# Fitting a minibinder to the surface of TsaE

A surface that mixes nonpolar side chains with exposed backbone poses a double chemical problem. A binder gains by covering the nonpolar groups, but any polar group it buries gives up water and needs a new hydrogen-bond partner. Here a 66-residue minibinder meets such a surface on TsaE, a tRNA threonylcarbamoyladenosine biosynthesis protein from Pseudomonadota.

Target sequence: MAVFAPSQSDGSHQRSQRHHIGPPMPHHTLHPLPHFECHLDDEAATLLLGTALSQSLVTGMIIYLYGDLGAGKTTLVRGILRGLGYTSTVKSPTYHLVEAYSVFNLNLYHFDLYRFKNALEWEESGFSDYCGTESLCLIEWPEKGLPLLPPADVHIHLNEQDDGRSMHAVALTPLGARCVNKLIIC

Starting binder sequence: MLKPKTIEDAREAAKEVVRQAKEEGLDIHAGLNLLMNTALNYLPPSDEKEIIEIAKEAKEKYLAEQ

Predicted complex (target, then binder):
């Protein structure tokens, strides 16, 4: 709560912990991670959110999609692809583990790890090569591949809520923050 | 789209976005947003105004040719 209590009171030795070994951990950098929350009434709302997210994407992003079966993770991906201008059928990757799309010379990889027996399948399948700085990776059921997955820039949680779904997006990196902050503004 | 390493890379990427929107029917707004967001993230902050102008000029060229 009061983690920002100003032990720095003036211009000289504003930090009472100046005797720290190495750079002090600036407490003011403990601001809440950038995040966005909303309620999604139905499938159409989930598609529209995906379209909105597509306007915030940055090449090289890795996004984890959390949520139970039927929470709308694949619907969100369809909305993202539609927003990027992809008009062909979006196939669910559950059976094949990954589907690849090319839009604007960007490779978008949509993983569904639901059927993983263990996390080693991530490395054994060579999937780490897909998630480079020149792609977009959307990973459903990321908990099945942890801790071997590349770190995400954004976590998206879709959970049941009364007459629809709740959506919560949290940025974990500066790259993710650029994406999530655009959602907060709208 | 490739991660731009220089402002000139961003200019070339903008030309390619316009070409793909015209020839492949892809959404010009989505492509230029992806370019701008990526360039703003990877290029120095001092390039911000030029990156925005690159995207704006590309959009205007595309619309003028429709």
């Amino acid at each position: 709560m009061a983690v920002f209590a100003p032990s720095q009171s003036d211009g000289s030795h504003q930090r009472s912990q100046r005797h720290h070994i190495g750079p002090p951990m600036p407490h003011h950098t403990l601001h809440p991670l950038p995040h966005f929350e909303c309620h999604l009434d139905d499938e159409a709302a989930t598609l529209l959110l995906g379209t909105a997210l597509s306007q915030s994407l940055v090449t090289g992003m890795i996004i984890y999609l959390y949520g139970d079966l039927g929470a709308g993770k694949t619907t969100l991906v369809r909305g993202i692809l539609r927003g990027l201008g992809y008009t062909s059928t979006v196939k669910s990757p559950t059976y094949h583990l990954v589907e690849a799309y090319s839009v604007f010379n960007l490779n978008l990889y949509h993983f569904d790890l639901y059927r993983f027996k263990n996390a080693l399948e991530w490395e054994e399948s060579g999937f780490s090569d897909y998630c480079g700085t020149e792609s977009l990776c959307l990973i459903e059921w990321p908990e099945k591949g942890l801790p071997l997955l590349p770190p995400a820039d954004v976590h998206i949680h879709l959970n049941e809520q009364d007459d629809g779904r709740s959506m919560h997006a949290v940025a974990l990196t500066p790259l993710g923050a650029r994406c999530v902050n655009k959602l907060i503004i709208c | 789209m490739l991660k731009p390493k220089t402002i000139e890379d961003a200019r070339e990427a903008a030309k390619e976005v316009v070409r793909q929107a015209k020839e492949e029917g892809l959404d010009i707004h989505a492509g230029l947003n992806l370019l701008m967001n990526t360039a703003l993230n990877y290029l120095p902050p001092s390039d911000e105004k030029e990156i925005i102008e690159i995207a704006k000029e590309a959009k205007e060229k595309y619309l003028a040719e429709q």

All structures and binding effects described here are computed estimates that await experimental confirmation. Each variant is made from the running best, which at first is the starting binder.

## V17D

The binder with V17D is a weaker predicted hit than the running best. V17, in the binder's first helix, rests against target F104, and with aspartate there the complex cannot be modelled reliably. A likely cause is the cost of stripping water from a carboxylate beside a nonpolar ring.

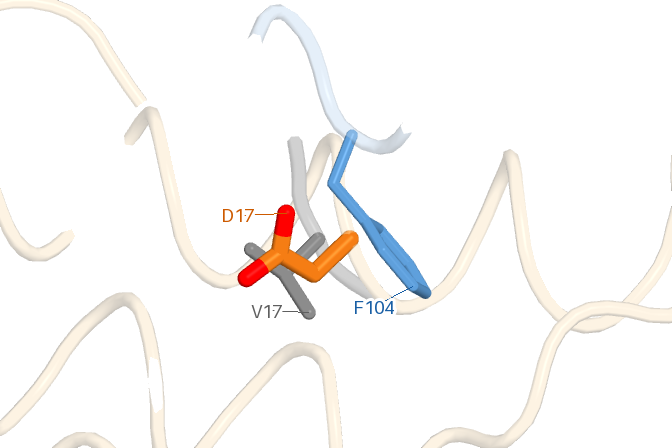
V17D beside target F104, with the old side chain gray, the new one orange and target residues blue. Throughout, dashed lines are the polar contacts of just the one model drawn; only those that persist from model to model count as bonds in the text.

## L40W

The L40W variant is predicted to bind less favorably than the running best. L40, in the binder's second helix, only grazes target R178, yet the variant has no dependable placement. The bulky indole may be hard to accommodate, although so faint a contact explains little.

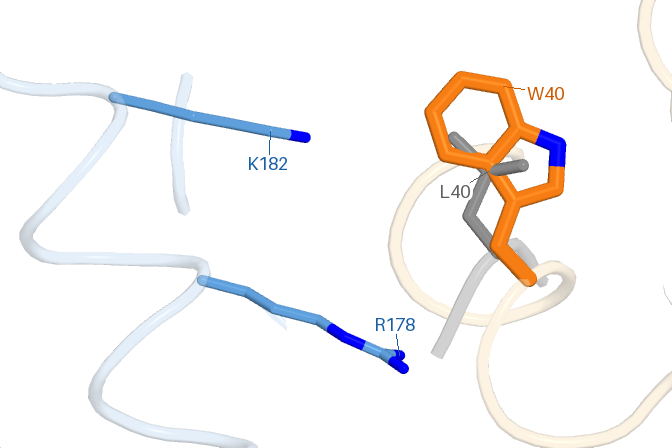
L40W with target R178 and K182.

## T38I

T38I is predicted to destabilize binding. T38, in the second helix, lies against target V58 and T59 and hydrogen-bonds to both the backbone and side chain of T59. Isoleucine keeps the branched shape but lacks the hydroxyl, which may be why no clear binding mode emerges.

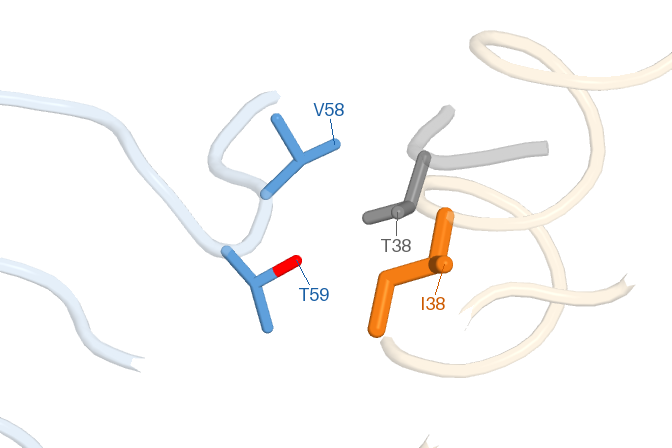
T38I with target V58 and T59.

## K3Q

K3Q gives a weaker predicted hit than the running best. K3, in the binder's N-terminal loop, sits at the fringe of target T133 and E134, and the variant's position is uncertain. Lost attraction to the acidic E134 could contribute, but the contacts do not settle the matter.

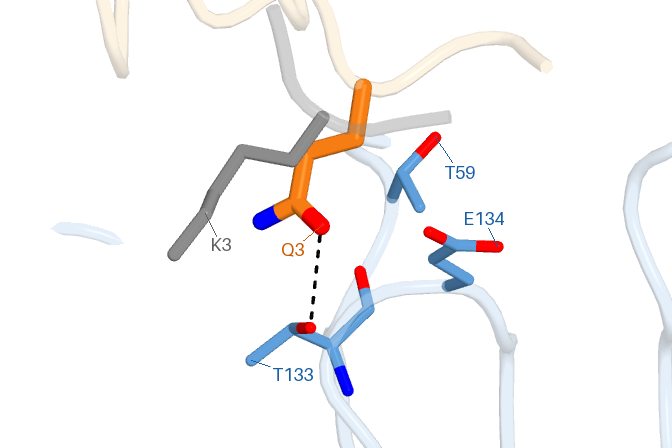
K3Q with target T59, T133 and E134.

## D27T

In the modelled complex, the D27T variant binds more favorably than the running best. D27, in the loop between the first and second helices, only brushes target L84, G85 and F104. Threonine nestles against L84, pairs with it backbone to backbone, and hydrogen-bonds to the main chain of target G83 and G85. A neutral side chain probably suits these backbone carbonyls better than a negative charge does. D27T is carried forward.

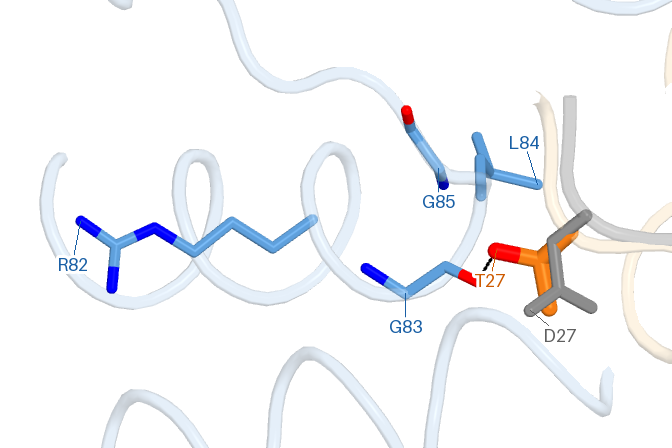
D27T with target R82, G83, L84 and G85.

## N37S

The computed verdict on N37S is strongly destabilizing for binding. From the second helix, N37 hydrogen-bonds to target K182 and to the backbone of target Q55 and L57. Its amide can donate and accept at once. Serine is presumably too short to bridge these partners, and the variant finds no convincing fit.

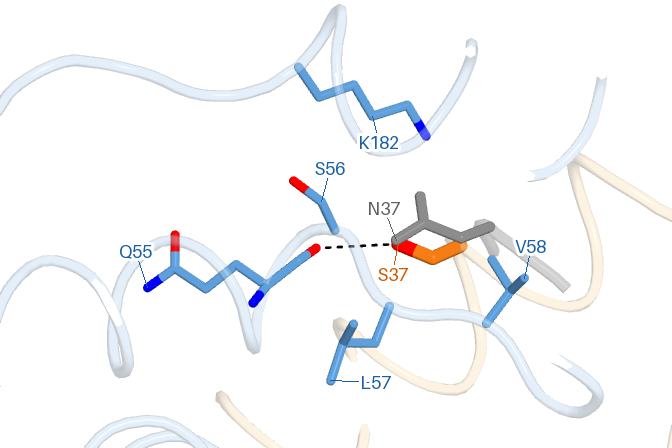
N37S with target Q55, S56, L57, V58 and K182.

## L26M

The binder with L26M is a far weaker predicted hit than the running best. Binder loop residue L26 fits against target G85, V103 and F104, whereas methionine leaves the arrangement unresolved. Both side chains are nonpolar, so the difference may lie in leucine's branched shape and lower flexibility.

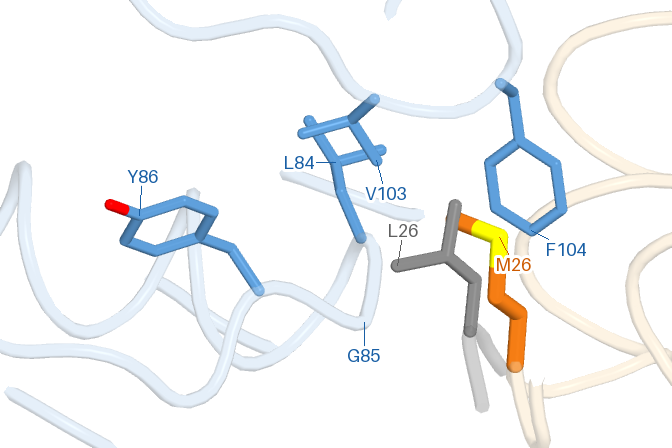
L26M with target L84, G85, Y86, V103 and F104.

## N41H

The N41H variant is predicted to bind far more favorably than the running best. N41, in the second helix, touches target V58 and R178 and hydrogen-bonds to the latter. Histidine gives up that bond and the V58 contact, but lies against target P174, L175 and R178. Its flat ring seems to cover this helical patch well enough to outweigh the losses. N41H joins D27T in the running best.

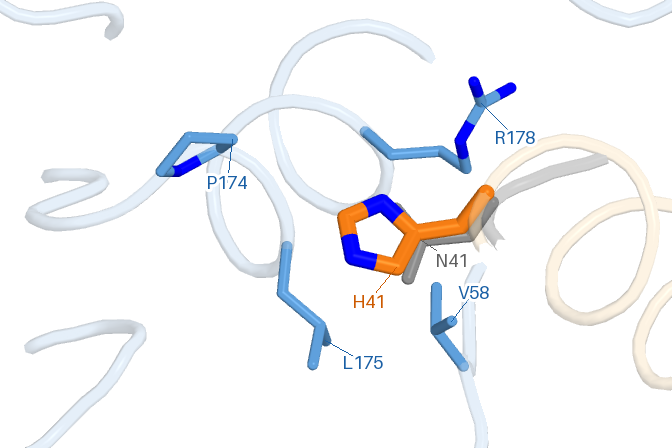
N41H with target V58, P174, L175 and R178.

## H29S/N33Q/T38V

H29S/N33Q/T38V is predicted to destabilize binding severely. All three positions lie in the second helix. H29 scarcely reaches target Q55, N33 hydrogen-bonds to target Q55 and K182, and T38 bonds to target T59. The variant cannot be placed with confidence. Valine removes the hydroxyl and glutamine pushes the amide outward, but the effects of the three substitutions cannot be separated.

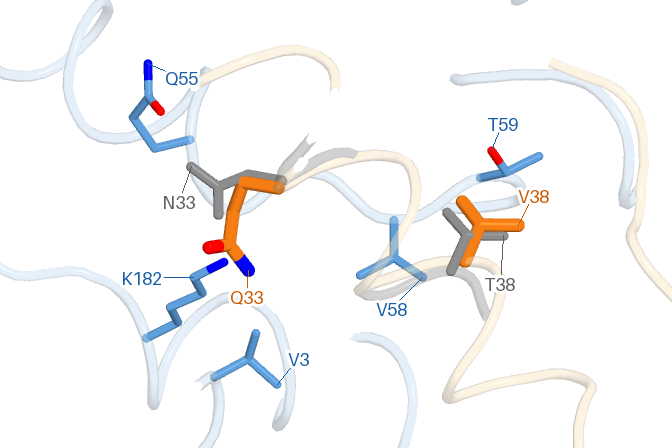
T38V and N33Q, laid onto the earlier design's pose, with target Q55, V58, T59 and K182.

## V17Y

V17Y yields a much weaker predicted hit than the running best. Valine in the first helix contacts target F104, while tyrosine leaves no trustworthy bound structure. Taken with V17D, this suggests that the space beside the ring suits a compact nonpolar group.

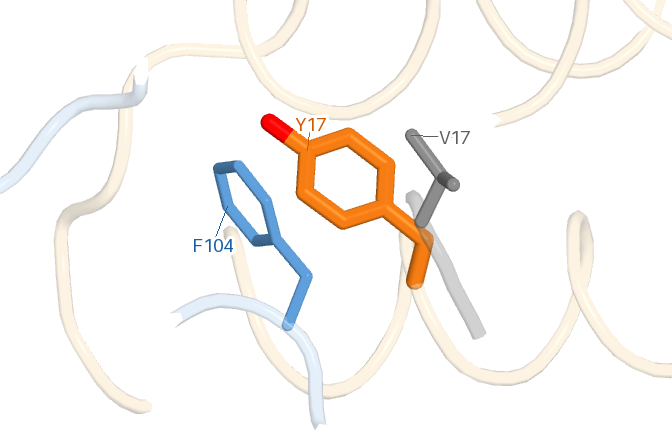
V17Y with target F104.

## A30Y

As modelled, the A30Y variant binds far less favorably than the running best. A30, in the second helix, sits against target L84, and the variant has no well-defined orientation. A methyl group allows a close approach that a phenol ring probably obstructs.

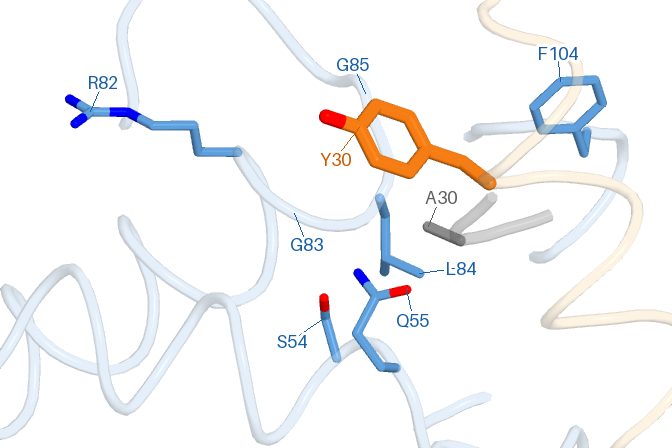
A30Y with target S54, Q55, L84 and F104 among the surrounding residues.

## A13G/Q20A/T27S

The computed verdict on A13G/Q20A/T27S is stabilizing for binding. In the first helix, position 13 has no lasting target contact before or after. A20 still touches target F104 but loses glutamine's hydrogen bonds to target N105 and the F104 backbone. In the loop, S27 keeps the packing and backbone pairing with target L84, while the bonds to G83 and G85 disappear.

Elsewhere, binder E16 gains contact with target F104 and N105, and binder H41 with target V58. Binder M1 loses its backbone bond to target N105, and binder L34 its contact with target L106. Smaller side chains may let the surfaces settle together differently, though no single substitution can be credited. All three are carried forward.

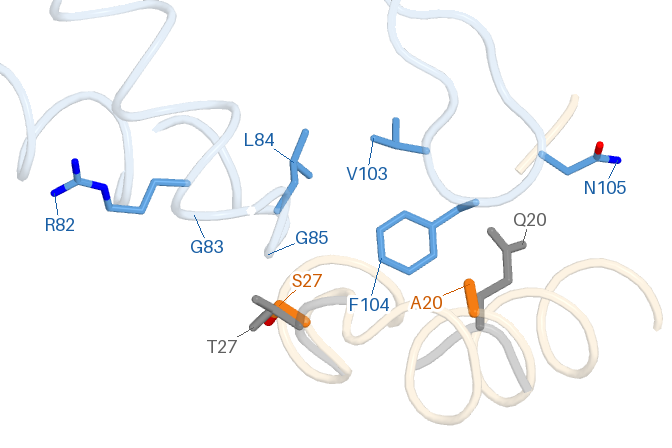
T27S and Q20A with target G83, L84, G85, F104 and N105.

## L2Q/L26I/S27E

The binder with L2Q/L26I/S27E is a far weaker predicted hit than the running best. All three loop positions lose contact. L2 rests on target E134, which Q2 merely skims. L26 spans target G85, Y86, V103 and F104, but I26 retains only F104. E27 loses serine's packing and backbone pairing with target L84, and binder E16 also parts from F104. Altered branching at 26 and renewed negative charge at 27 are plausible causes, but neither is isolated here.

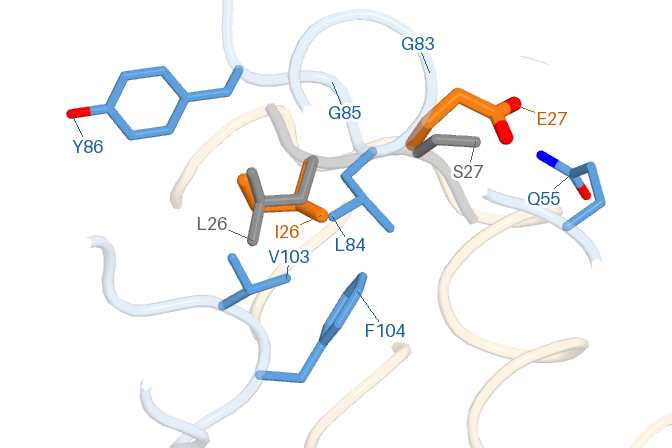
L26I and S27E with target L84, G85, Y86, V103 and F104.

## K3R/G25Y/N37L

In the modelled complex, the K3R/G25Y/N37L variant binds much less favorably than the running best. In the binder's loops, the K3 backbone bonds to target E134, and G25 lightly touches target G85. No reliable complex emerges after the change. Leucine cannot reproduce the bonds from the N37 amide to target Q55, L57 and K182, which echoes N37S, although the other substitutions may share the blame.

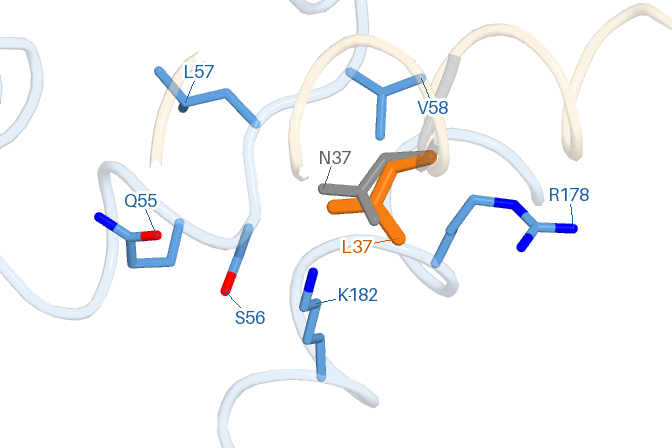
N37L, laid onto the earlier design's pose, with target Q55, L57, V58 and K182.

## L2N

L2N is predicted to destabilize binding. Asparagine, like leucine, contacts target E134 from the N-terminal loop, while farther away binder N33 loses its hydrogen bond to target K182. The local contacts do not explain the result.

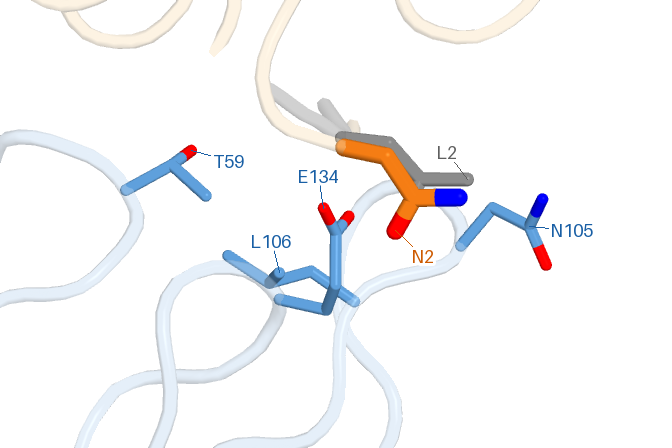
L2N with target T59, N105, L106 and E134.

## T38F

T38F gives a far weaker predicted hit than the running best. Phenylalanine removes the hydroxyl that links the second helix to target T59 and adds considerable bulk, and the variant lacks a credible bound position. Every replacement tried here lacks that hydroxyl, which points to a need for hydrogen bonding as well as small size.

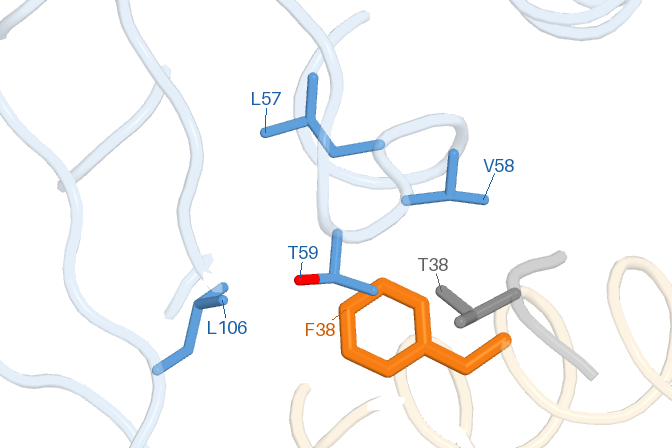
T38F with target L57, V58, T59 and L106.

## The resulting design

The best design overall carries A13G/Q20A/D27S/N41H and is predicted to bind far more favorably than the starting binder, with a confidently modelled interface.

Final binder sequence: MLKPKTIEDAREGAKEVVRAAKEEGLSIHAGLNLLMNTALHYLPPSDEKEIIEIAKEAKEKYLAEQ

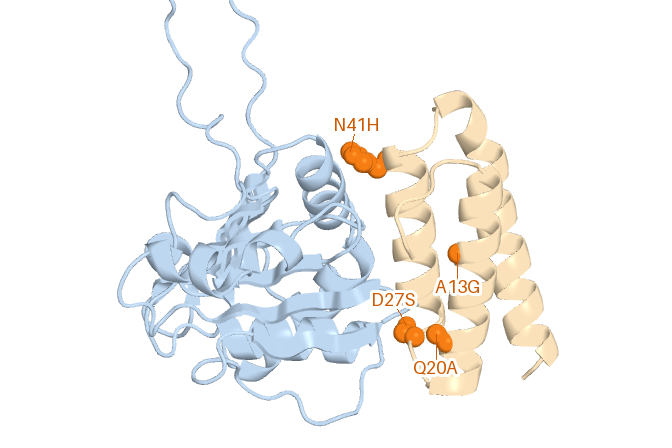
The whole final complex, with the target pale blue, the binder pale orange and the side chains that differ from the start as orange spheres.

## What TsaE asks of a binder

The predictions favor a second helix whose polar side chains satisfy the target's backbone: asparagine at binder position 37 for target Q55 and L57, with a further bond to K182, and threonine at 38 for target T59. Histidine at 41 covers target V58, P174, L175 and R178. Binder N33, L34 and Y42 add contacts, though none is tested alone.

Around target F104 and L84, the predictions favor closely fitting nonpolar groups, with valine at binder position 17, leucine at 26 and alanine at 30. Position 27 suits a small neutral residue, threonine or serine, whose backbone pairs with target L84. Serine there, glycine at 13 and alanine at 20 are supported only as a set. At the margins, binder L2, K3 and L40 fare better than the replacements tried.

The predictions argue against negative charge at binder positions 17 and 27, large aromatic rings at 17, 30, 38 and 40, a reshaped side chain at 26, and loss of the amide at 37 or the hydroxyl at 38.